The target is a thioredoxin domain-containing protein from Platyhelminthes.

Target sequence: MFVFNNYARVHNLIRSICKVSSFPVLSVRNITSKASETRFRRLQWGAVIGFSCLVAGGAFYMANDLAAEKKKAAKSYGTPSIGGDFNLIDHTGKRCTLASFRGKWLLIYFGFCRCPDICPEQIERLVEISDRIALTGNTKQQLVPIFLTVDYERDTPDVVAEYVQEFSPNLVGLTGTKEDIENVAKRYRIYYSAGPKDVDGDYIVDHTVVMYLIDPNGKFSNYYGQLKPVQEITRDILKQMKEFS

Starting minibinder sequence: SEEKERALEAEYQYRYRLMQKGLRRLARLIAAGKVSKETGKEMKRRIKAHFVMAVANFAEAIA

Backbone model:
Amino acid sequence: MFVFNNYARVHNLIRSICKVSSFPVLSVRNITSKASETRFRRLQWGAVIGFSCLVAGGAFYMANDLAAEKKKAAKSYGTPSIGGDFNLIDHTGKRCTLASFRGKWLLIYFGFCRCPDICPEQIERLVEISDRIALTGNTKQQLVPIFLTVDYERDTPDVVAEYVQEFSPNLVGLTGTKEDIENVAKRYRIYYSAGPKDVDGDYIVDHTVVMYLIDPNGKFSNYYGQLKPVQEITRDILKQMKEFS
Amino acid sequence: SEEKERALEAEYQYRYRLMQKGLRRLARLIAAGKVSKETGKEMKRRIKAHFVMAVANFAEAIA
């Protein structure tokens, strides 16, 4: 399916190039020795088509390679350095590691409490996914929705507790020291950067918008970007859960 | 088609409500002193930009 979508994109690229490009060069068709219908106009279009096919073939090959690498990363390849343990504090003030969640699936969103729109939107998606999975009736495998702040300077356990309660009683909030947050962000390849401080010391945090799925053994399973629909994420998690058993 | 037009209109209304929700949350954060007026101006711009981009991306995805 992903390969078909890349093929369609490459096919459209060929059409664009053919419309824009006009070359008076020798046609590749002369090399193939099919000369029964040679026309001066067909030679021009043969050259355009030949060049367009090479460009489109290269683009298709690259797109197909990227898709295959992503698919392999999701199944057999996944970088050995994605994920890992953490040493954080939950919204109740208790120390949390991966062992605290042993036997449960984790869906982790990295954000910060002072974000007015993207983080609340993503957290509502996170909670909806968790609720949908709970409703499918598999009581042997539980999903824990987790909000993990990257804003260690401002997001204390009490601040995080207030924040997650706005969304769901089942949402777990995690915070920690600068060192602990930097470590988990690095392990999960989360980029974040505080913008310049204003005269009041306030700032915006830019960060990677992604959800990470962690299996009951604490191992990285998959990630989901900002644009992936809730229904697709839910389906994939249920598939991962079924294959895990 | 008519089905695509209805879907786009529904997504537009949904995204508009999310934008308004974000603007109201921003107003609360500013009123609570948690977000400065200067940073709030930039956050407001980003909220509006996110709305425009979300609708545009959806329209492209169903085209």
């Amino acid at each position: 399916m992903f390969v078909f979508n890349n093929y369609a994109r490459v096919h459209n690229l060929i059409r664009s190039i053919c419309k824009v490009s006009s070359f008076p060069v020798l046609s590749v068709r002369n090399i193939t020795s099919k000369a029964s219908e040679t026309r001066f106009r067909r030679l021009q279009w043969g050259a355009v088509i030949g060049f367009s096919c090479l460009v489109a073939g290269g683009a298709f090959y690259m797109a197909n390679d990227l898709a295959a690498e992503k698919k392999k990363a999701a199944k057999s390849y996944g970088t050995p350095s994605i994920g890992g343990d953490f040493n954080l504090i939950d919204h109740t003030g208790k120390r949390c590691t991966l062992a605290s969640f042993r036997g449960k699936w984790l869906l982790i969103y990295f954000g910060f409490c002072r974000c007015p729109d993207i983080c609340p939107e993503q957290i509502e998606r996170l909670v909806e996914i968790s609720d949908r999975i709970a409703l499918t009736g598999n009581t042997k495998q539980q999903l824990v929705p987790i909000f993990l702040t990257v804003d260690y300077e401002r997001d204390t356990p009490d601040v995080v507790a207030e924040y997650v309660q706005e969304f769901s009683p089942n949402l777990v909030g995690l915070t920690g020291t600068k060192e602990d947050i930097e470590n988990v962000a690095k392990r999960y390849r989360i980029y974040y950067s505080a913008g310049p401080k204003d005269v009041d010391g306030d700032y915006i945090v830019d960060h990677t918008v992604v959800m990470y799925l962690i299996d009951p053994n604490g191992k990285f399973s998959n990630y989901y970007g900002q644009l992936k629909p809730v229904q697709e994420i839910t389906r994939d998690i249920l598939k991962q859960m079924k294959e895990f058993s | 088609s008519e089905e695509k037009e209805r879907a786009l209109e529904a997504e537009y209304q949904y995204r508009y409500r999310l934008m308004q929700k974000g603007l109201r949350r921003l107003a609360r954060l500013i009123a609570a002193g948690k977000v400065s007026k200067e940073t709030g101006k930039e956050m407001k711009r980003r909220i509006k930009a996110h709305f425009v981009m979300a609708v545009a991306n959806f329209a492209e995805a169903i085209a």

All structures and changes in binding described here are computational predictions, not measurements.

For the R15K/R46A variant, predicted binding strength falls sharply relative to the starting design, which serves as the template (the best design so far). In the template, binder R15 on helix 1 forms a salt bridge with target E121, while R46 on helix 2 lies against I204 and pairs with D206. Lysine keeps the charge but has less reach, and alanine gives up both. The variant has no reliable docked structure, and either mutation could be responsible.

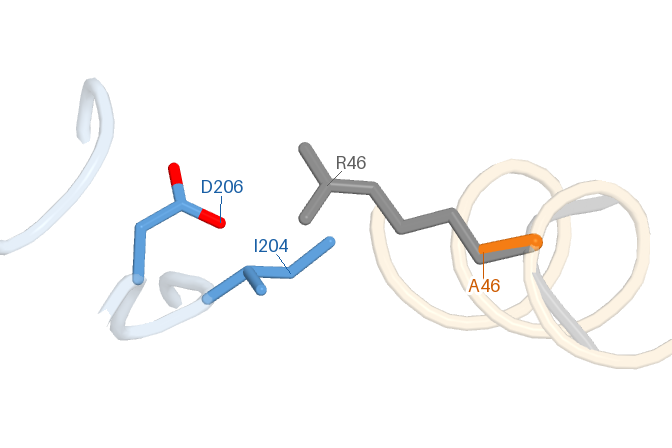
R46A overlaid on the earlier pose near target I204 and D206, with the old side chain in gray, the new one in orange and target residues in blue. In every panel, a dashed line is a polar contact in that particular model; a bond that most other predictions lack is treated as absent in the text.

K34H/R46F is predicted to be strongly unfavorable for binding. Binder K34, in the loop between the helices, makes a backbone hydrogen bond to target R114 in the template, but this variant cannot be placed with confidence. Phenylalanine could not pair with D206, and R46 is replaced in both variants so far, which suggests that the arginine matters without isolating its role.

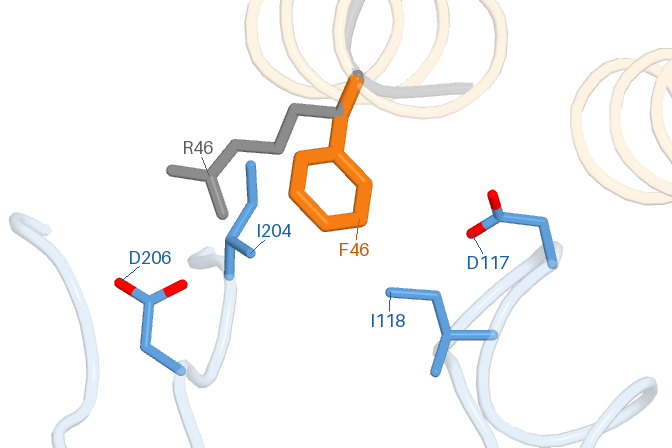
R46F overlaid on the earlier pose, with target D117, I118, I204 and D206.

The predicted effect of G22S on binding is an improvement. Binder G22, on helix 1, only grazes target P116 and D117, whereas serine rests against D117 and hydrogen bonds to it. The binder also shifts, so that its H50 packs against D117 and hydrogen bonds to E121, while its L18 draws away from E121. The gain may reflect either the local fit or this repositioning. G22S enters the template.

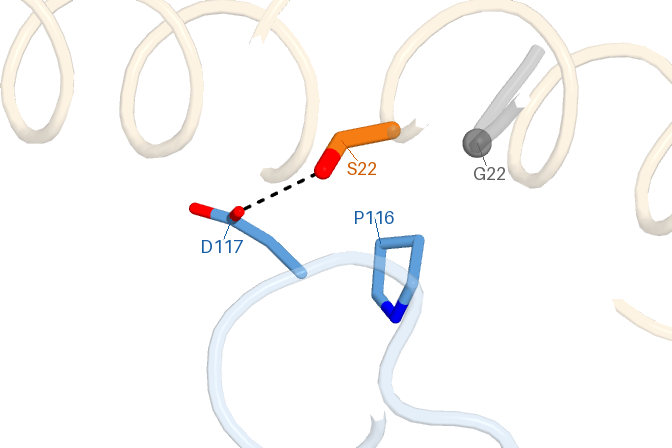
G22S beside target P116 and D117.

K34E/I47F carries a large predicted loss of affinity. Binder I47, on helix 2, normally sits against target P116 and D117, where a phenyl ring may be too bulky, and K34E reverses a charge in the loop. With no dependable pose for the variant, neither explanation can be checked against its contacts.

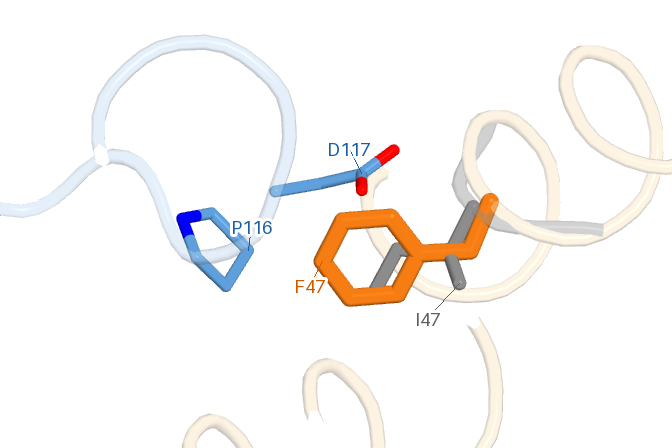
I47F overlaid on the earlier pose, with target P116 and D117.

The expected effect of E9K/K34E on affinity is detrimental. Binder position 9 has no stable contact as either residue, and E34 retains the backbone hydrogen bond to target R114. The pose moves, bringing binder E38 against target D198. The contacts offer no clear cause, although an extra carboxylate may be poorly suited to so acidic a surface.

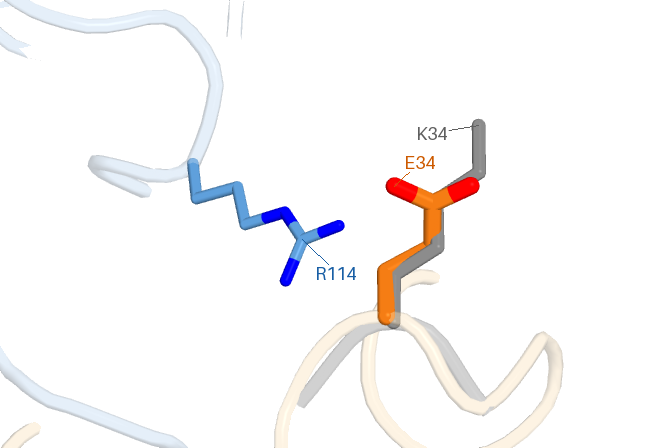
K34E near target R114, with the old binder superimposed on the new pose.

The binder bearing A49E/H50R is predicted to hold the target more tightly than the template does. Position 49 makes no lasting contact before or after. Binder H50 hydrogen bonds to target D117 and E121, and arginine turns these into salt bridges while still packing against D117 and I118. Charge pairing is a plausible contributor, but the mutations arrive together and the pose changes, adding binder E5 against target C18, Y16 against P24 and E38 against D198. Both mutations are carried forward.

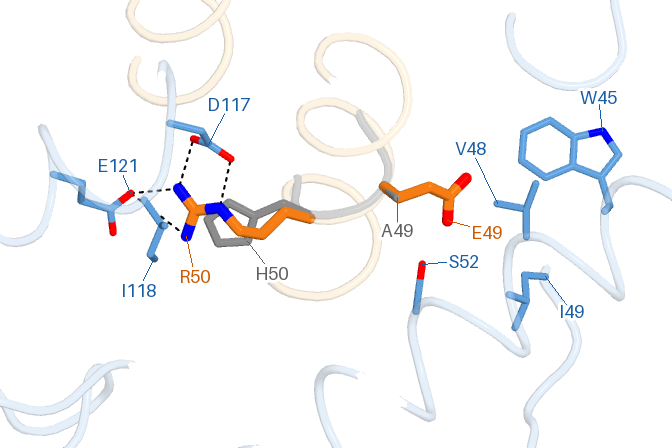
A49E/H50R with target residues including W45, D117, I118 and E121, the old binder superimposed on the new pose.

For the L18R/M19K variant, modelled binding strength grows. Binder L18 scarcely reaches target E121, whereas arginine lies along it and forms a salt bridge with E124. Position 19 has no persistent partner as either residue, and a shift in pose removes the contacts with target C18 and P24. Added positive charge probably suits this glutamate-rich target helix, though the share of each mutation is unknown. The pair joins the template.

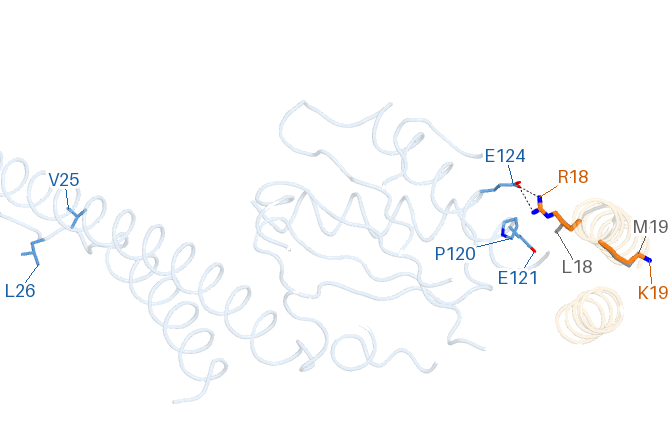
L18R/M19K with target V25, L26, P120, E121 and E124.

E11Q is predicted to be neutral for binding. Neither side chain at this helix 1 position engages the target steadily, so removing the charge appears to matter little, even though the pose moves. The template keeps E11.

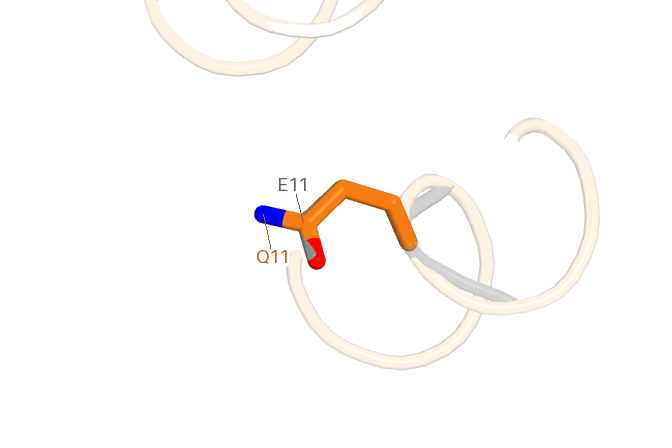
E11Q with the old binder superimposed on the new pose and no target residue close enough to draw.

The computed effect of S22H/I47H on binding is a large reduction. In the template, binder S22 and I47 both meet target D117, and I47 also covers P116. Imidazole rings may crowd this loop, and one of them replaces a hydrophobic side chain with a polar one. This remains an inference, since no trustworthy pose emerges.

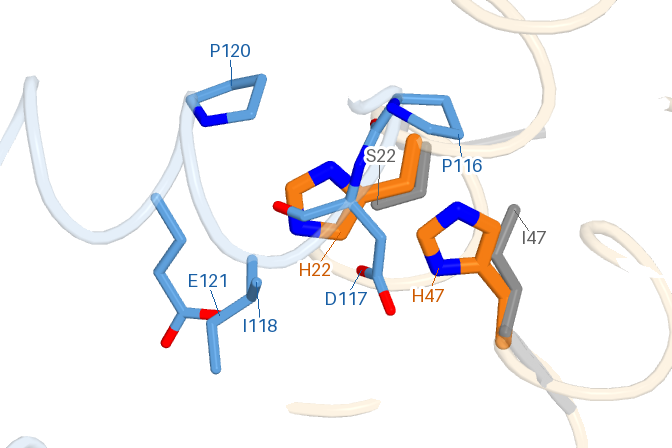
S22H/I47H overlaid on the earlier pose, with target P116, D117, I118, P120 and E121.

Q20K/N57E registers little change in predicted affinity. The pose shifts, but binder positions 20 and 57, on helices 1 and 2 respectively, have no regular target partners before or after. Neither mutation is retained.

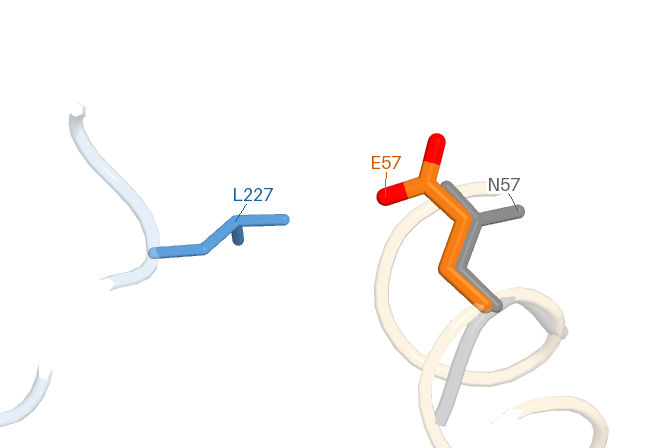
N57E near target L227, with the old binder superimposed on the new pose.

The expected effect of R25H/E38S on affinity is harmful. Binder R25 stretches across target P116 and P120 to pair with E166, and the shorter histidine keeps only the P116 contact. S38 removes a carboxylate from beside target D198 but hardly touches that residue. As the binder moves, its L29 gains contact with R114 and its I47 leaves P116. Losing the arginine's reach and charge may outweigh any relief from repulsion, although the two mutations are not separated.

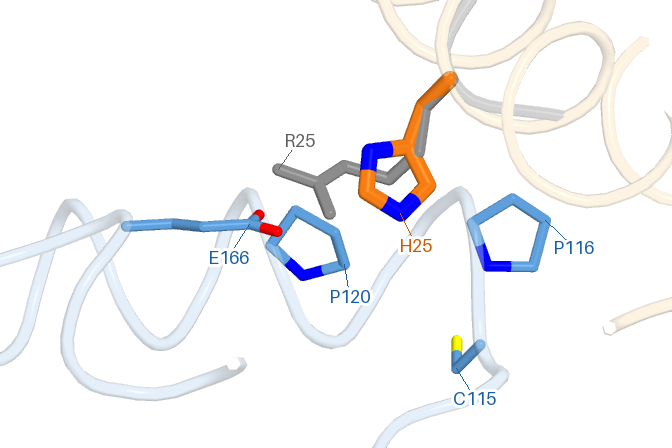
R25H with target C115, P116, P120 and E166, the old binder superimposed on the new pose.

The binder bearing N57E alone is predicted to bind about as well as the template. Position 57 again has no stable contact, and the result suggests that Q20K was not masking a substantial effect in the earlier pair. N57 stays.

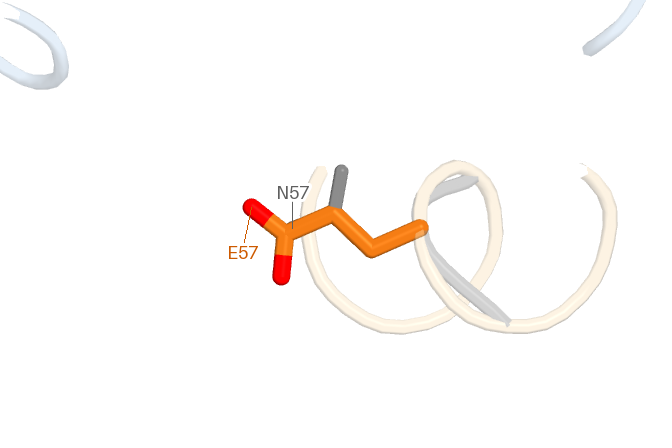
N57E with the old binder superimposed on the new pose and no target residue within drawing range.

For the K48E variant, predicted binding strength holds roughly steady. The pose changes, but neither residue at this helix 2 position contacts the target consistently, which may be why a charge reversal is tolerated. The template is unchanged.

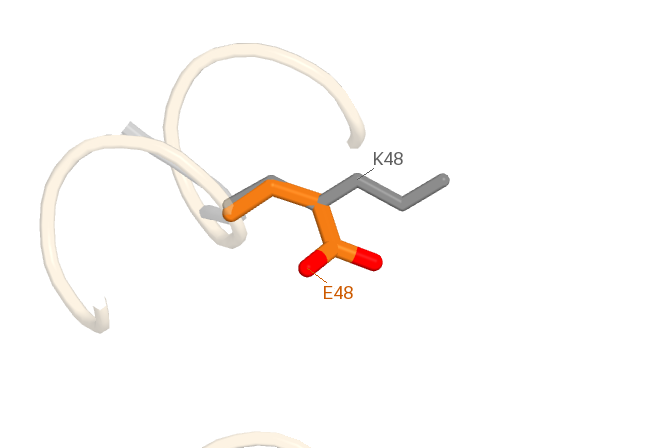
K48E, with no target residue near enough to be drawn.

S22G/R50H, which restores two starting residues, is predicted to be about neutral for binding. Binder G22 loses the contacts with target D117 and only brushes P116, while H50 keeps a hydrogen bond to D117 in place of the arginine's salt bridges and packing. In the shifted pose, binder Y14 hydrogen bonds to E121 and L29 moves from P116 to R114. These changes may compensate, and neither S22 nor R50 appears indispensable in this background. The template nevertheless keeps both.

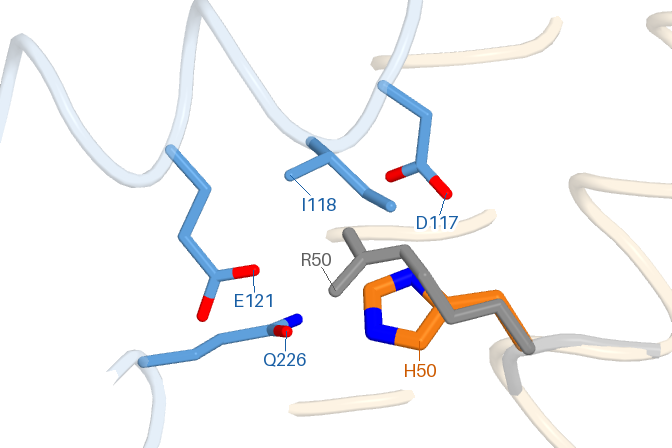
R50H with target D117, I118, E121 and Q226, the old binder superimposed on the new pose.

The modelled effect of R15Y/R50L on binding is a steep decline. The pose shifts, binder Y15 has no steady contact where arginine paired with target E121, and L50 only skims D117, without the salt bridges to D117 and E121. Since histidine at position 50 was tolerated in the preceding variant, the cost may lie in losing a polar partner for D117, in losing R15, or in both.

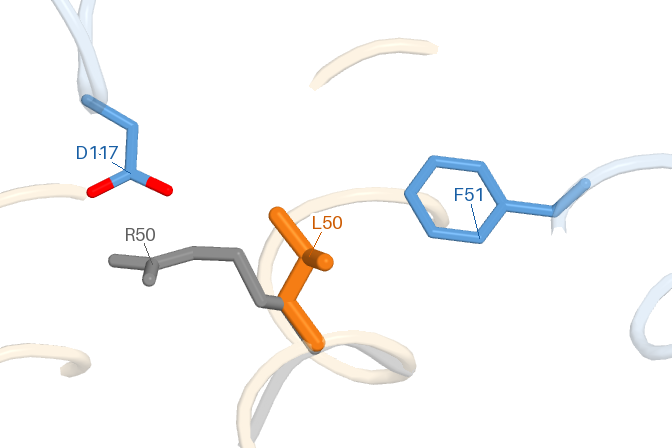
R50L with target F51 and D117, the old binder superimposed on the new pose.

S22A leaves predicted affinity essentially unchanged. With some movement of the binder, alanine still rests against target D117 but cannot hydrogen bond to it. The hydroxyl therefore seems to contribute little here, and small size may be the more important property. S22 remains in the template.

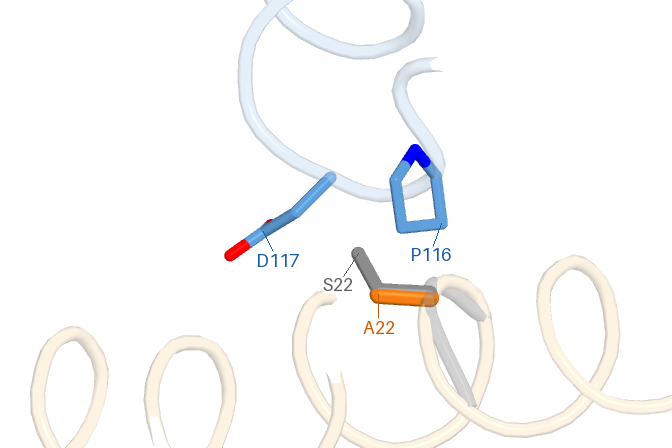
S22A with target P116 and D117, the old binder superimposed on the new pose.

The expected effect of L26W on affinity is severely detrimental. Binder L26, on helix 1, sits against target P116. Tryptophan keeps this contact, reaches R114 and hydrogen bonds to the P116 backbone, but the binder is displaced. Its S22 loses D117 and its R25 leaves P116, although Y14 gains a hydrogen bond to E121 and R25 meets Y163. The indole probably takes up too much room for the helix to seat properly, despite its own new contacts.

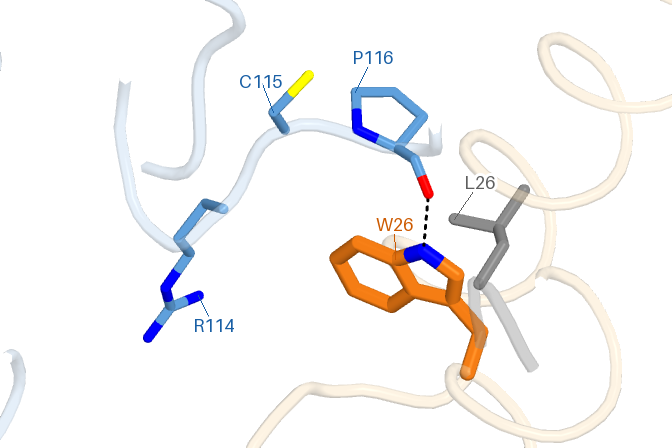
L26W beside target R114, C115 and P116.

The best design overall combines L18R/M19K/G22S/A49E/H50R. It has a confidently modelled interface and is predicted to bind far better than the starting design.

Final sequence: SEEKERALEAEYQYRYRRKQKSLRRLARLIAAGKVSKETGKEMKRRIKERFVMAVANFAEAIA

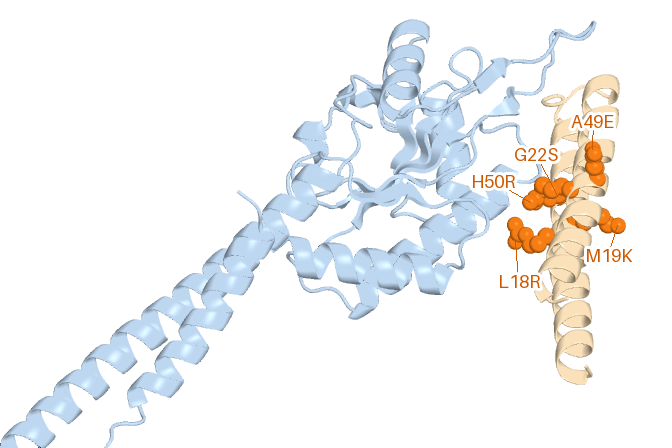
The final complex, with the target in pale blue, the binder in pale orange and side chains that differ from the start as orange spheres.

The predictions favor a binder that encloses the target's P116 and D117 with moderately sized hydrophobic side chains and surrounds them with positive charge. Binder L26, L29, M43 and I47 cover P116, and a small residue at position 22 fits beside D117. Long basic side chains meet the surrounding acids: R15 pairs with target E121, R18 and K21 with E124, R25 with E166, K34 with E162, and R46 with D206. At position 50, arginine reaches D117 and E121, though histidine can be tolerated. Binder S36 and T39 hydrogen bond to target D198, and T39, E42, M43 and R46 pack against I204, but most of this patch is untested by mutation.

The predictions disfavor tryptophan at binder position 26 and, on the evidence of paired mutations only, rings at positions 22 and 47 or replacement of R15, R25, K34 or R46. Changes at positions 11, 20, 48 and 57, which lack steady contacts, make little predicted difference. The target appears to favor a close, uncrowded fit around P116, with basic residues placed within reach of its carboxylates.